A nanobody against MJ0448 from Methanocaldococcus jannaschii

The most distinctive residue of this site on the uncharacterized protein MJ0448 is a loop arginine, which the starting nanobody meets with its framework, CDR2 and CDR3 at once. Around it lie tyrosines, histidines and several acidic side chains, mostly on loops, with helices alongside. Nothing here has been measured: the structures and all effects on binding are a model's predictions.

Target sequence: MIKILVDNTAYKKFFAQHGFSALIEINNKRILFDAGQNSITLRENLRLFNEKEGFDYIVLSHGHYDHCDGLKYVIENDLINGKVIAHKDAFLDKYAGNRYIGIDEEIKEYLLKKADLEIIEEPYKIDKDIIVSGYVPREYEYEMEEFQCIKDGKRVKDEVNDDMFLIAKGILITGCSHSGIINVVEYGKKLSEIKGVLGGFHLVGVSDNYLNRIVDYFKSQDFWIMPMHCTGFKALTKLSQLNNFVYGHVGKIIGI

Starting nanobody: QVQLVESGGGMVQPGGSLRLSCAASGFEFDDYWMSWVRRAPGKGPEWVSVISWSGGSTSYADSVEGRFTISRDNAKNTLYLQMNSLKPEDTALYYCARDETWHESGFDYWGQGTQVTVSS

Predicted structure:
């Protein structure tokens, strides 16, 4: 079972916020994929789902605060029962232009110093049905927002090498797809058969030519798509016309 | 009811200093990233600085880096902006803003602002 905990769109009683989080429950494991932007939204949506238990795994899709800073709630309430899985670049100081967009320093310090942190670059199996991608190869052309980070004391281009996804029983879950959504899906196909793709496709602000290519790509696929979060309204209006489109929001439950 | 009340503006000569304060109420202040935004005469809003919820992560626009320091006191629900080496170009109405998203001008609440005027 997959529950959408944080997204820019919410159903009825749930709270919307810019960010992403999903709860995955299979094989007696509770996995939190991202935590959204803040404590109050994650806390209240968990309460509305009547979700009280801690998490056996936490997976960080990448090191932006709208995916990670909801961990404030998780940390302060001792809800980490096992491992935190991330790429090492999730912990870099990250910027959009001059604006810091990385993980809050207190959360970063906790994860690096106190959490049971599993740093990965290669595919990581949680069990037979659950794979975390690690680094996503960039084999297909894509458009990405220009980001920066600090490496070795220098401000450099951030390719967001920490962008990762999770597959649970053929359902691919992505945070923002900063690797390019085609790269995410095509690498996912190498790791598992794909039945559905959900999360942020990061199509806000992309060229019309690239967006049309994405629409054509998904039109030819035999799995469903649930684009959310950073996908963008213009992209949603085009993707929603596809036969395999599913409307996503906070409060959505996906059977698996 | 979210309320953000800025104070500490005024007139100052070039090279001077001011400290702005923002009193926050009606929400869990320590759960939100906060920004300072300014509006110069005849111009649109310009982002100045951001601070993470803990205060441990900050950044600044190029035009103010090295001169301005953002800080917060979560026990007092107060945001600060220390402005040093002020220039005539810093003349603006300064707003305290609650941050929602870094995309597409993501401020969901802000105050009435406090006027800063830098002139001889």
């Amino acid at each position: 079972m997959i529950k959408i905990l944080v997204d820019n769109t919410a159903y009825k009683k749930f709270f919307a916020q810019h960010g992403f989080s999903a709860l995955i429950e299979i094989n007696n494991k509770r996995i939190l994929f991202d935590a959204g932007q803040n404590s109050i939204t994650l806390r209240e949506n968990l309460r509305l789902f009547n979700e009280k238990e801690g998490f056996d795994y936490i997976v960080l899709s990448h090191g932006h605060y709208d995916h990670c800073d909801g961990l404030k709630y998780v940390i302060e309430n001792d809800l980490i029962n096992g491992k935190v899985i991330a790429h090492k670049d999730a912990f870099l100081d990250k910027y959009a232009g001059n604006r810091y967009i990385g993980i809050d320093e207190e959360i970063k310090e906790y994860l690096l110093k106190k959490a049971d942190l599993e740093i990965i670059e290669e595919p990581y199996k949680i069990d037979k049905d659950i794979i975390v991608s690690g680094y996503v190869p960039r084999e297909y052309e894509y458009e990405m927002e220009e980001f920066q980070c600090i490496k070795d004391g220098k401000r450099v281009k951030d390719e967001v090498n920490d962008d990762m996804f999770l597959i649970a029983k053929g359902i691919l879950i992505t945070g923002c797809s900063h690797s390019g959504i085609i790269n995410v899906v095509e690498y996912g196909k190498k790791l598992s058969e794909i039945k559905g793709v959900l999360g942020g496709f990061h199509l806000v602000g992309v060229s019309d030519n690239y967006l049309n290519r994405i629409v054509d790509y998904f039109k030819s696929q035999d799995f469903w798509i649930m684009p959310m979060h950073c996908t963008g309204f213009k992209a949603l209006t085009k993707l929603s016309q596809l036969n395999n489109f599913v409307y996503g929001h906070v409060g959505k439950i996906i059977g698996i | 009811q979210v309320q953000l009340v800025e104070s500490g503006g005024g007139m100052v000569q070039p090279g001077g200093s001011l400290r702005l304060s923002c009193a926050a109420s009606g929400f869990e202040f320590d759960d939100y990233w906060m920004s300072w935004v300014r509006r110069a005469p005849g111009k649109g809003p310009e982002w100045v600085s951001v601070i993470s919820w803990s205060g441990g992560s900050t950044s600044y626009a190029d035009s103010v880096e090295g001169r301005f320091t953002i800080s917060r006191d979560n026990a007092k629900n107060t945001l600060y902006l220390q402005m040093n080496s002020l220039k005539p170009e810093d003349t603006a109405l300064y707003y305290c803003a609650r941050d929602e998203t870094w995309h597409e001008s993501g401020f969901d609440y802000w105050g009435q602002g406090t006027q800063v005027t830098v002139s001889s």

Residues are numbered sequentially along each chain, not by an antibody scheme. At the start, the target's Arg99 forms a salt bridge with binder Asp99 and lies against binder Trp47, Val50 and Trp102. CDR1 covers the target from Asn38 to Arg43, CDR2 holds the region around target Asp104, and CDR3 reaches target His18 and Tyr65.

The mutant bearing W33K, V50R and H103Y is predicted to stick to the target far worse than the starting design. Beforehand, Trp33 in CDR1 rests on target Tyr65 and Tyr100 and hydrogen-bonds to Asp69, Val50 in CDR2 touches target Arg99, and His103 in CDR3 hydrogen-bonds to target Glu145. Afterward, the model cannot place the binder reliably. A long, positive side chain at position 50 may crowd and repel target Arg99, but any of the changes could be responsible. None is kept.

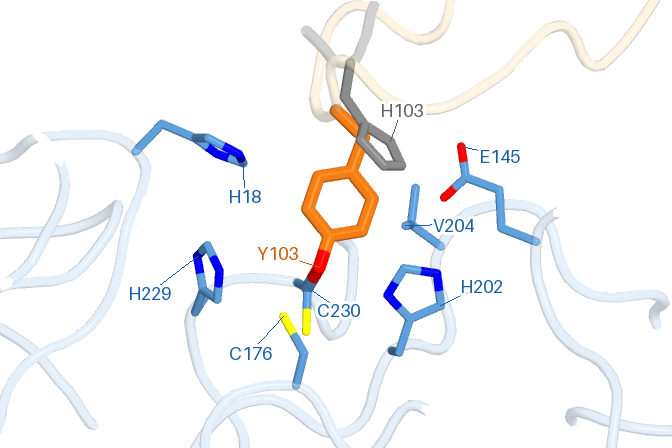
H103Y is shown with target His18, Glu145, His202 and Val204, with the old side chain in gray, the new one in orange and target residues in blue. Here and below, any dashes link polar atoms that lie close in one sampled model; the discussion ignores those that don't recur across predictions.

Predicted affinity following W33R and S105Y turns out higher. Binder Arg33 still lies against target Tyr65, but gives up the tryptophan's packing with Tyr100 and bond to Asp69 for a hydrogen bond to the backbone of target Tyr100. Arginine's reach and hydrogen-bond donors suit an exposed carbonyl, and the nearby positive charge of target Arg99 seems tolerated. Position 105 in CDR3 has no lasting target contact as serine or tyrosine. The credit cannot be divided here, and both changes go into the best design so far.

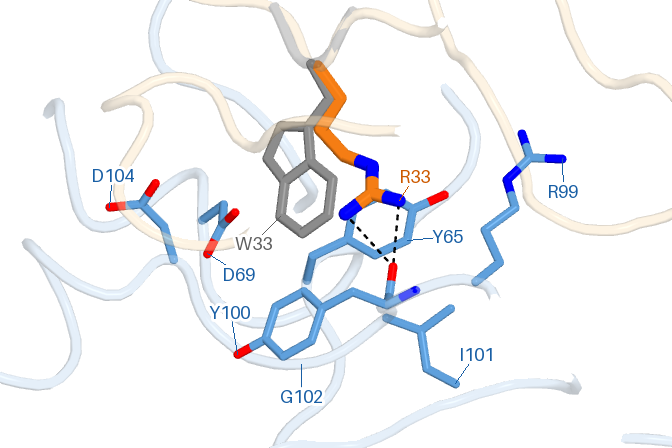
W33R is shown with target Tyr65, Asp69, Arg99 and Tyr100.

The binder with T101V and H103Y should bind about as avidly as the best design so far. In CDR3, Val101 stays against target His18 but loses the threonine's hydrogen bonds to that residue and to target Arg99. Binder Tyr103 exchanges the bond to target Glu145 for packing against His18 and Val204. New nonpolar contact may offset the lost polar bonds, and the pair is set aside.

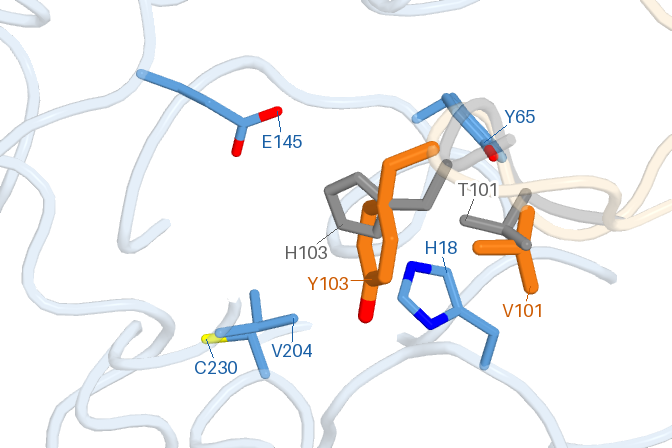
H103Y and T101V appear with target His18, Tyr65, Glu145 and Val204.

When Y32H is applied, the hold on the target is expected to stay about the same. In CDR1, Tyr32 leans on target Ile40, whereas the smaller histidine only grazes target Asn38. Binder Asp31 also stops packing against Ile40, which suggests that this contact contributes little. Tyrosine stays.

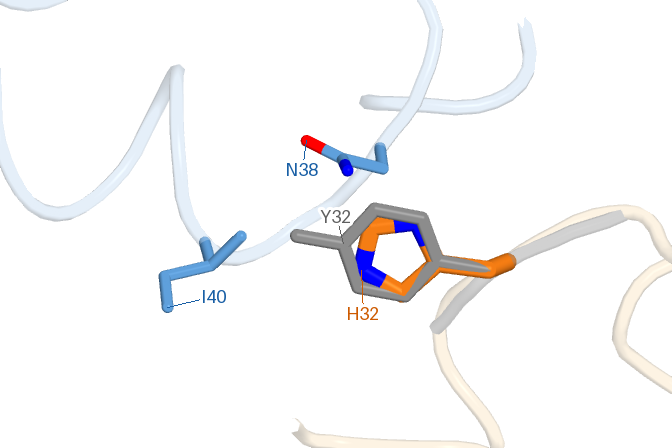
Y32H is shown with target Asn38 and Ile40.

Set the E65Y, T101S and Y105H mutant against the best design so far, and the two are predicted to bind about equally. Binder Ser101 keeps the threonine's packing with target His18 and its backbone bond to target Arg99, though the hydrogen bond to His18 goes. Framework position 65 and CDR3 position 105 make no stable contact before or after. Serine appears to do much of threonine's job, but nothing is carried forward.

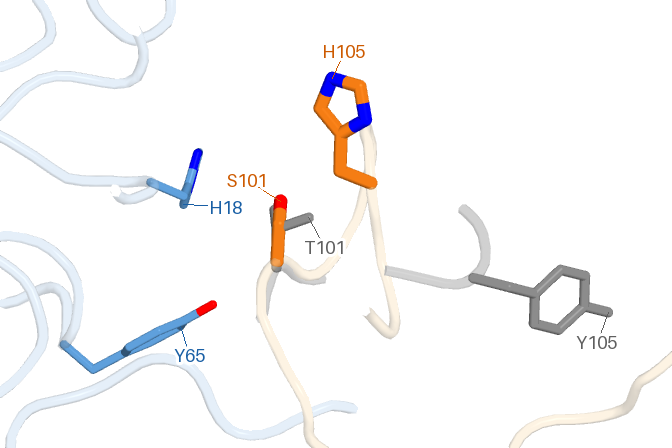
T101S and Y105H are drawn with target His18 and Tyr65.

Per the model, T101V alone probably enhances recognition of the target slightly. This time the valine leaves target His18, settles against target Tyr65, Arg99 and Ile101, and bonds to Tyr65 through its backbone. Valine has threonine's branched shape with a methyl in place of the hydroxyl, which plausibly suits this greasier patch. Next door, binder Glu100 trades its backbone-mediated bonds with target His18, Gln37 and Tyr65 for a side-chain bond to Gln37. Val101 joins the best design so far.

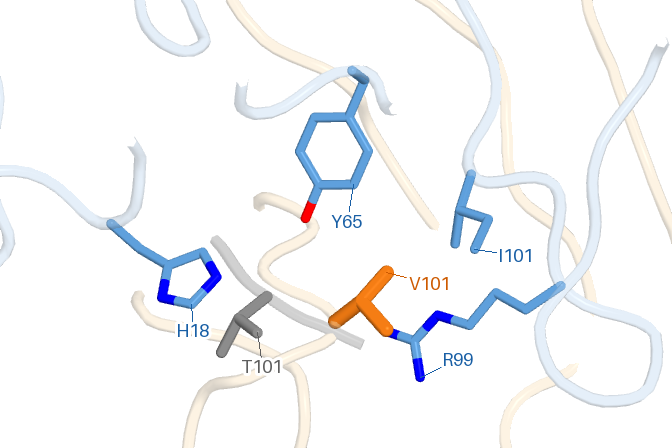
T101V is shown among target His18, Tyr65, Arg99 and Ile101.

The binder bearing T58Y, E65Y and V101S is modelled as sticking about as well as the best design so far. Its Ser101 leaves the valine's patch for target His18, and its Glu100 regains the earlier bonds, which may compensate. Tyr58 in CDR2 just brushes target Tyr100, where threonine had no regular contact, and framework position 65 remains off the interface. These changes are dropped.

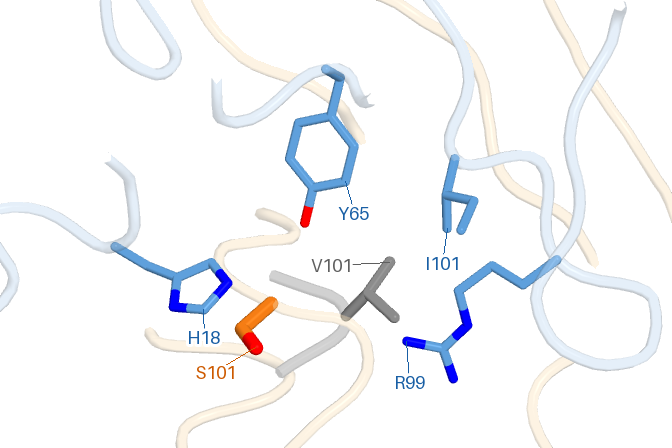
V101S appears with target His18, Tyr65, Arg99 and Ile101.

Computed affinity following E28Y, Y32H and T58Y is essentially unchanged. In CDR1, Tyr28 rests on target Ile40 as the glutamate did, but cannot form its salt bridge with target Arg43. Either that bridge is worth little or the ring makes up for it. Binder His32 skims target Asn38, much as the tyrosine did, and binder Tyr58 skims target Tyr100. The mutant is not adopted.

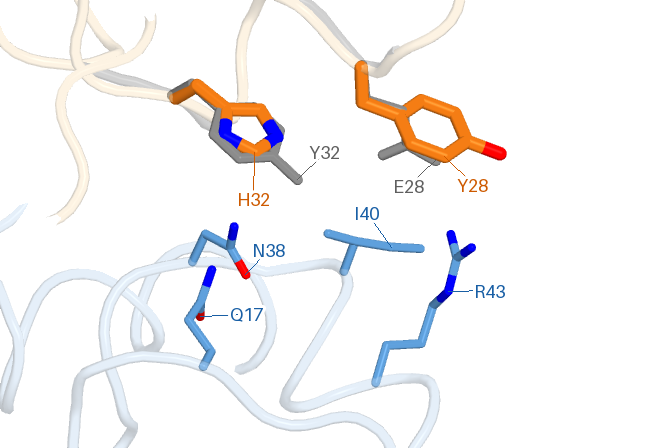
E28Y and Y32H are shown with target Gln17, Asn38, Ile40 and Arg43.

The binder with Y105H alone is expected to bind less avidly than the best design so far. Neither ring makes steady contact with the target, so direct contacts do not explain the loss. Elsewhere, the backbone bonds from binder Tyr60 to target Asn98 and from binder Val101 to target Tyr65 disappear. Tyr105 may help shape CDR3, though any such role depends on context, since histidine was tolerated alongside E65Y and T101S. Tyrosine is retained.

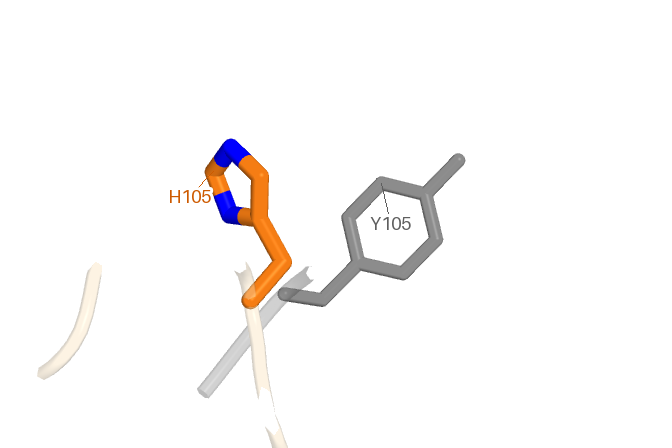
Y105H is shown with no target residue near enough to draw.

When E28Y and V101T are applied, predicted binding persists much as before. Binder Tyr28 again keeps contact with target Ile40 and forfeits the bridge to Arg43. Binder Thr101 gives up the valine's packing and recovers its hydrogen bonds to target His18 and Arg99. The polar and nonpolar arrangements seem close in value, and the best design so far stands.

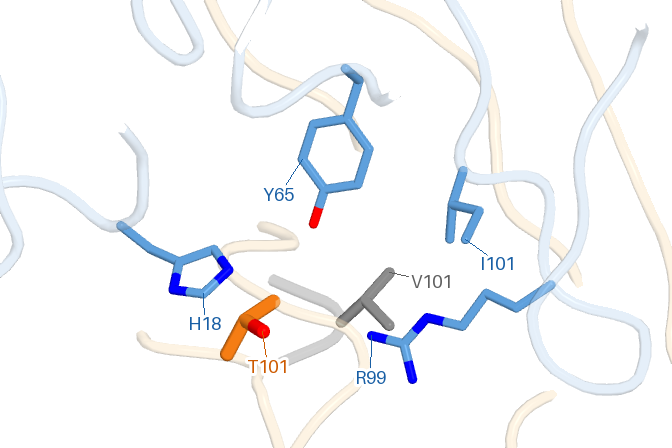
V101T is drawn with target His18, Tyr65, Arg99 and Ile101.

Compared with the best design so far, the T58Y and Y105H mutant is predicted to bind more weakly. Binder Tyr58 gains only a glancing touch on target Tyr100, and position 105 still has no firm contact. The losses lie elsewhere, including the salt bridge from binder Asp99 to target Arg99 and the backbone bond from binder Tyr60 to target Asn98. Y105H is the likelier cause, because it also sets this design back on its own. Neither change is kept.

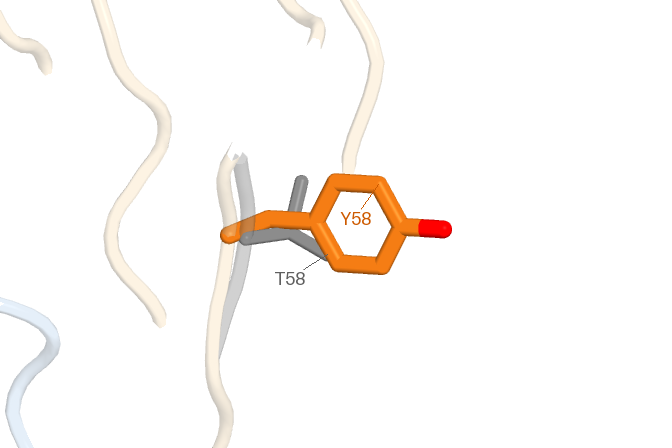
T58Y is shown with no target residue within drawing range.

In the model, combining E28Y, Y32H, T58Y and V101T probably improves recognition slightly. Binder His32 now hydrogen-bonds to target Asn38, which the tyrosine hardly reached, and binder Thr101 swaps the valine's packing for bonds to target His18 and Arg99. Binder Tyr28 lies on target Ile40 without the old salt bridge, and binder Tyr58 grazes target Tyr100. The same set without V101T was neutral, so threonine seems to tip the balance here, although it brought no gain with E28Y only. All four changes enter the best design so far.

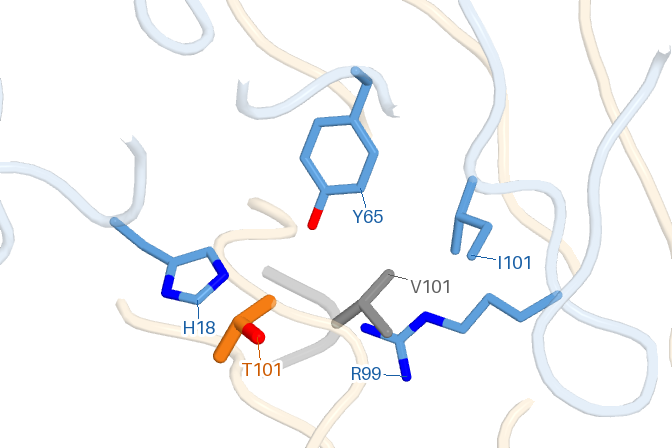
V101T appears among target His18, Tyr65, Arg99 and Ile101.

The binder bearing E100Q and T101R is predicted to stick far worse than the best design so far. Its Glu100 had been hydrogen-bonded to target His18, Gln37 and Tyr65, and its Thr101 to target His18 and Arg99. The mutant has no dependable bound structure. Position 101 has accepted threonine, valine and serine, so arginine may be too large, and it would bring more positive charge toward target Arg99. Losing the glutamate's charge could matter too. Both changes are rejected.

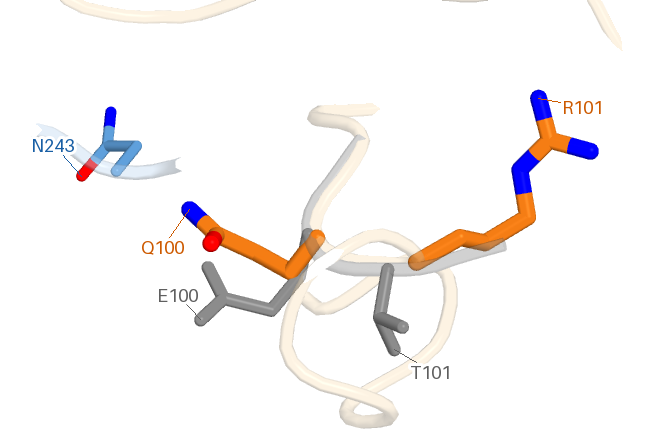
E100Q and T101R are shown with target Asn243, with the old binder laid onto the new pose.

Modelled affinity following D31S, G55H and D99N turns out far lower. Binder Asp31 had bonded to the backbone of target Ser39 and Ile40, binder Gly55 lay lightly against target Asp104, and binder Asp99 paired with target Arg99. The mutant's placement is too uncertain to give new contacts. Removing the carboxylates may undo polar anchors, and histidine may not fit where glycine sat in CDR2, but these effects cannot be separated. The changes are discarded.

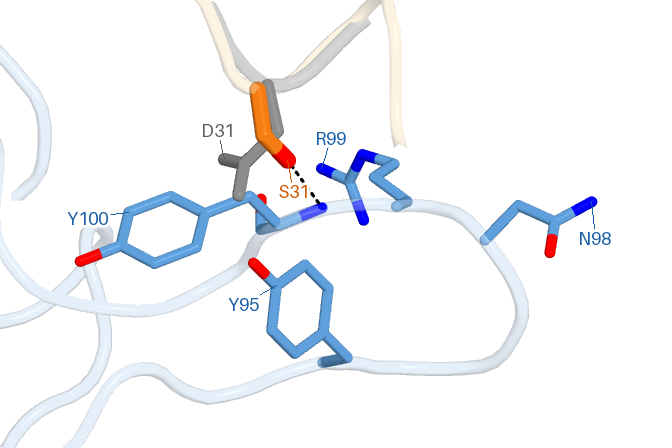
D31S is shown with target Tyr95, Asn98, Arg99 and Tyr100, with the old binder laid onto the new pose.

The best design overall carries E28Y, Y32H, W33R, T58Y and S105Y, with position 101 back at its original threonine. It is predicted to bind far better than the start, and its interface is modelled with confidence.

Final nanobody: QVQLVESGGGMVQPGGSLRLSCAASGFYFDDHRMSWVRRAPGKGPEWVSVISWSGGSYSYADSVEGRFTISRDNAKNTLYLQMNSLKPEDTALYYCARDETWHEYGFDYWGQGTQVTVSS

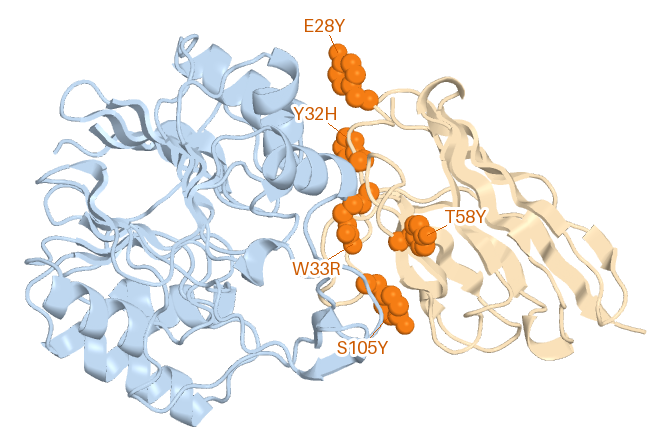
The whole final complex is shown with the target in pale blue, the binder in pale orange and the side chains that differ from the start as orange spheres.

The predictions favor a binder that surrounds target Arg99 with an acid at position 99 and aromatic rings at 47, 102 and 107. In CDR2, Ser52 and Ser54 offer hydroxyls to target Asp104, while Trp53 spreads over the neighboring helices. Binder Asp31 and Glu100 hold the target's backbone. These roles are read from the modelled structure, since none of those positions was changed alone.

Among the changes, the predictions favor binder Arg33, which reaches the backbone of target Tyr100, together with Tyr105, despite its lack of direct contact. Position 101 does best with a compact side chain, either threonine toward target His18 or valine toward target Tyr65, depending on the rest of the binder. Positions 28, 32, 58 and 65 tolerate the alternatives tried. The predictions argue against histidine at 105 in the Val101 background, and most strongly against the combinations that put lysine at 33 with arginine at 50, or that neutralize the binder's acids at 31, 99 or 100 while adding bulk at the interface.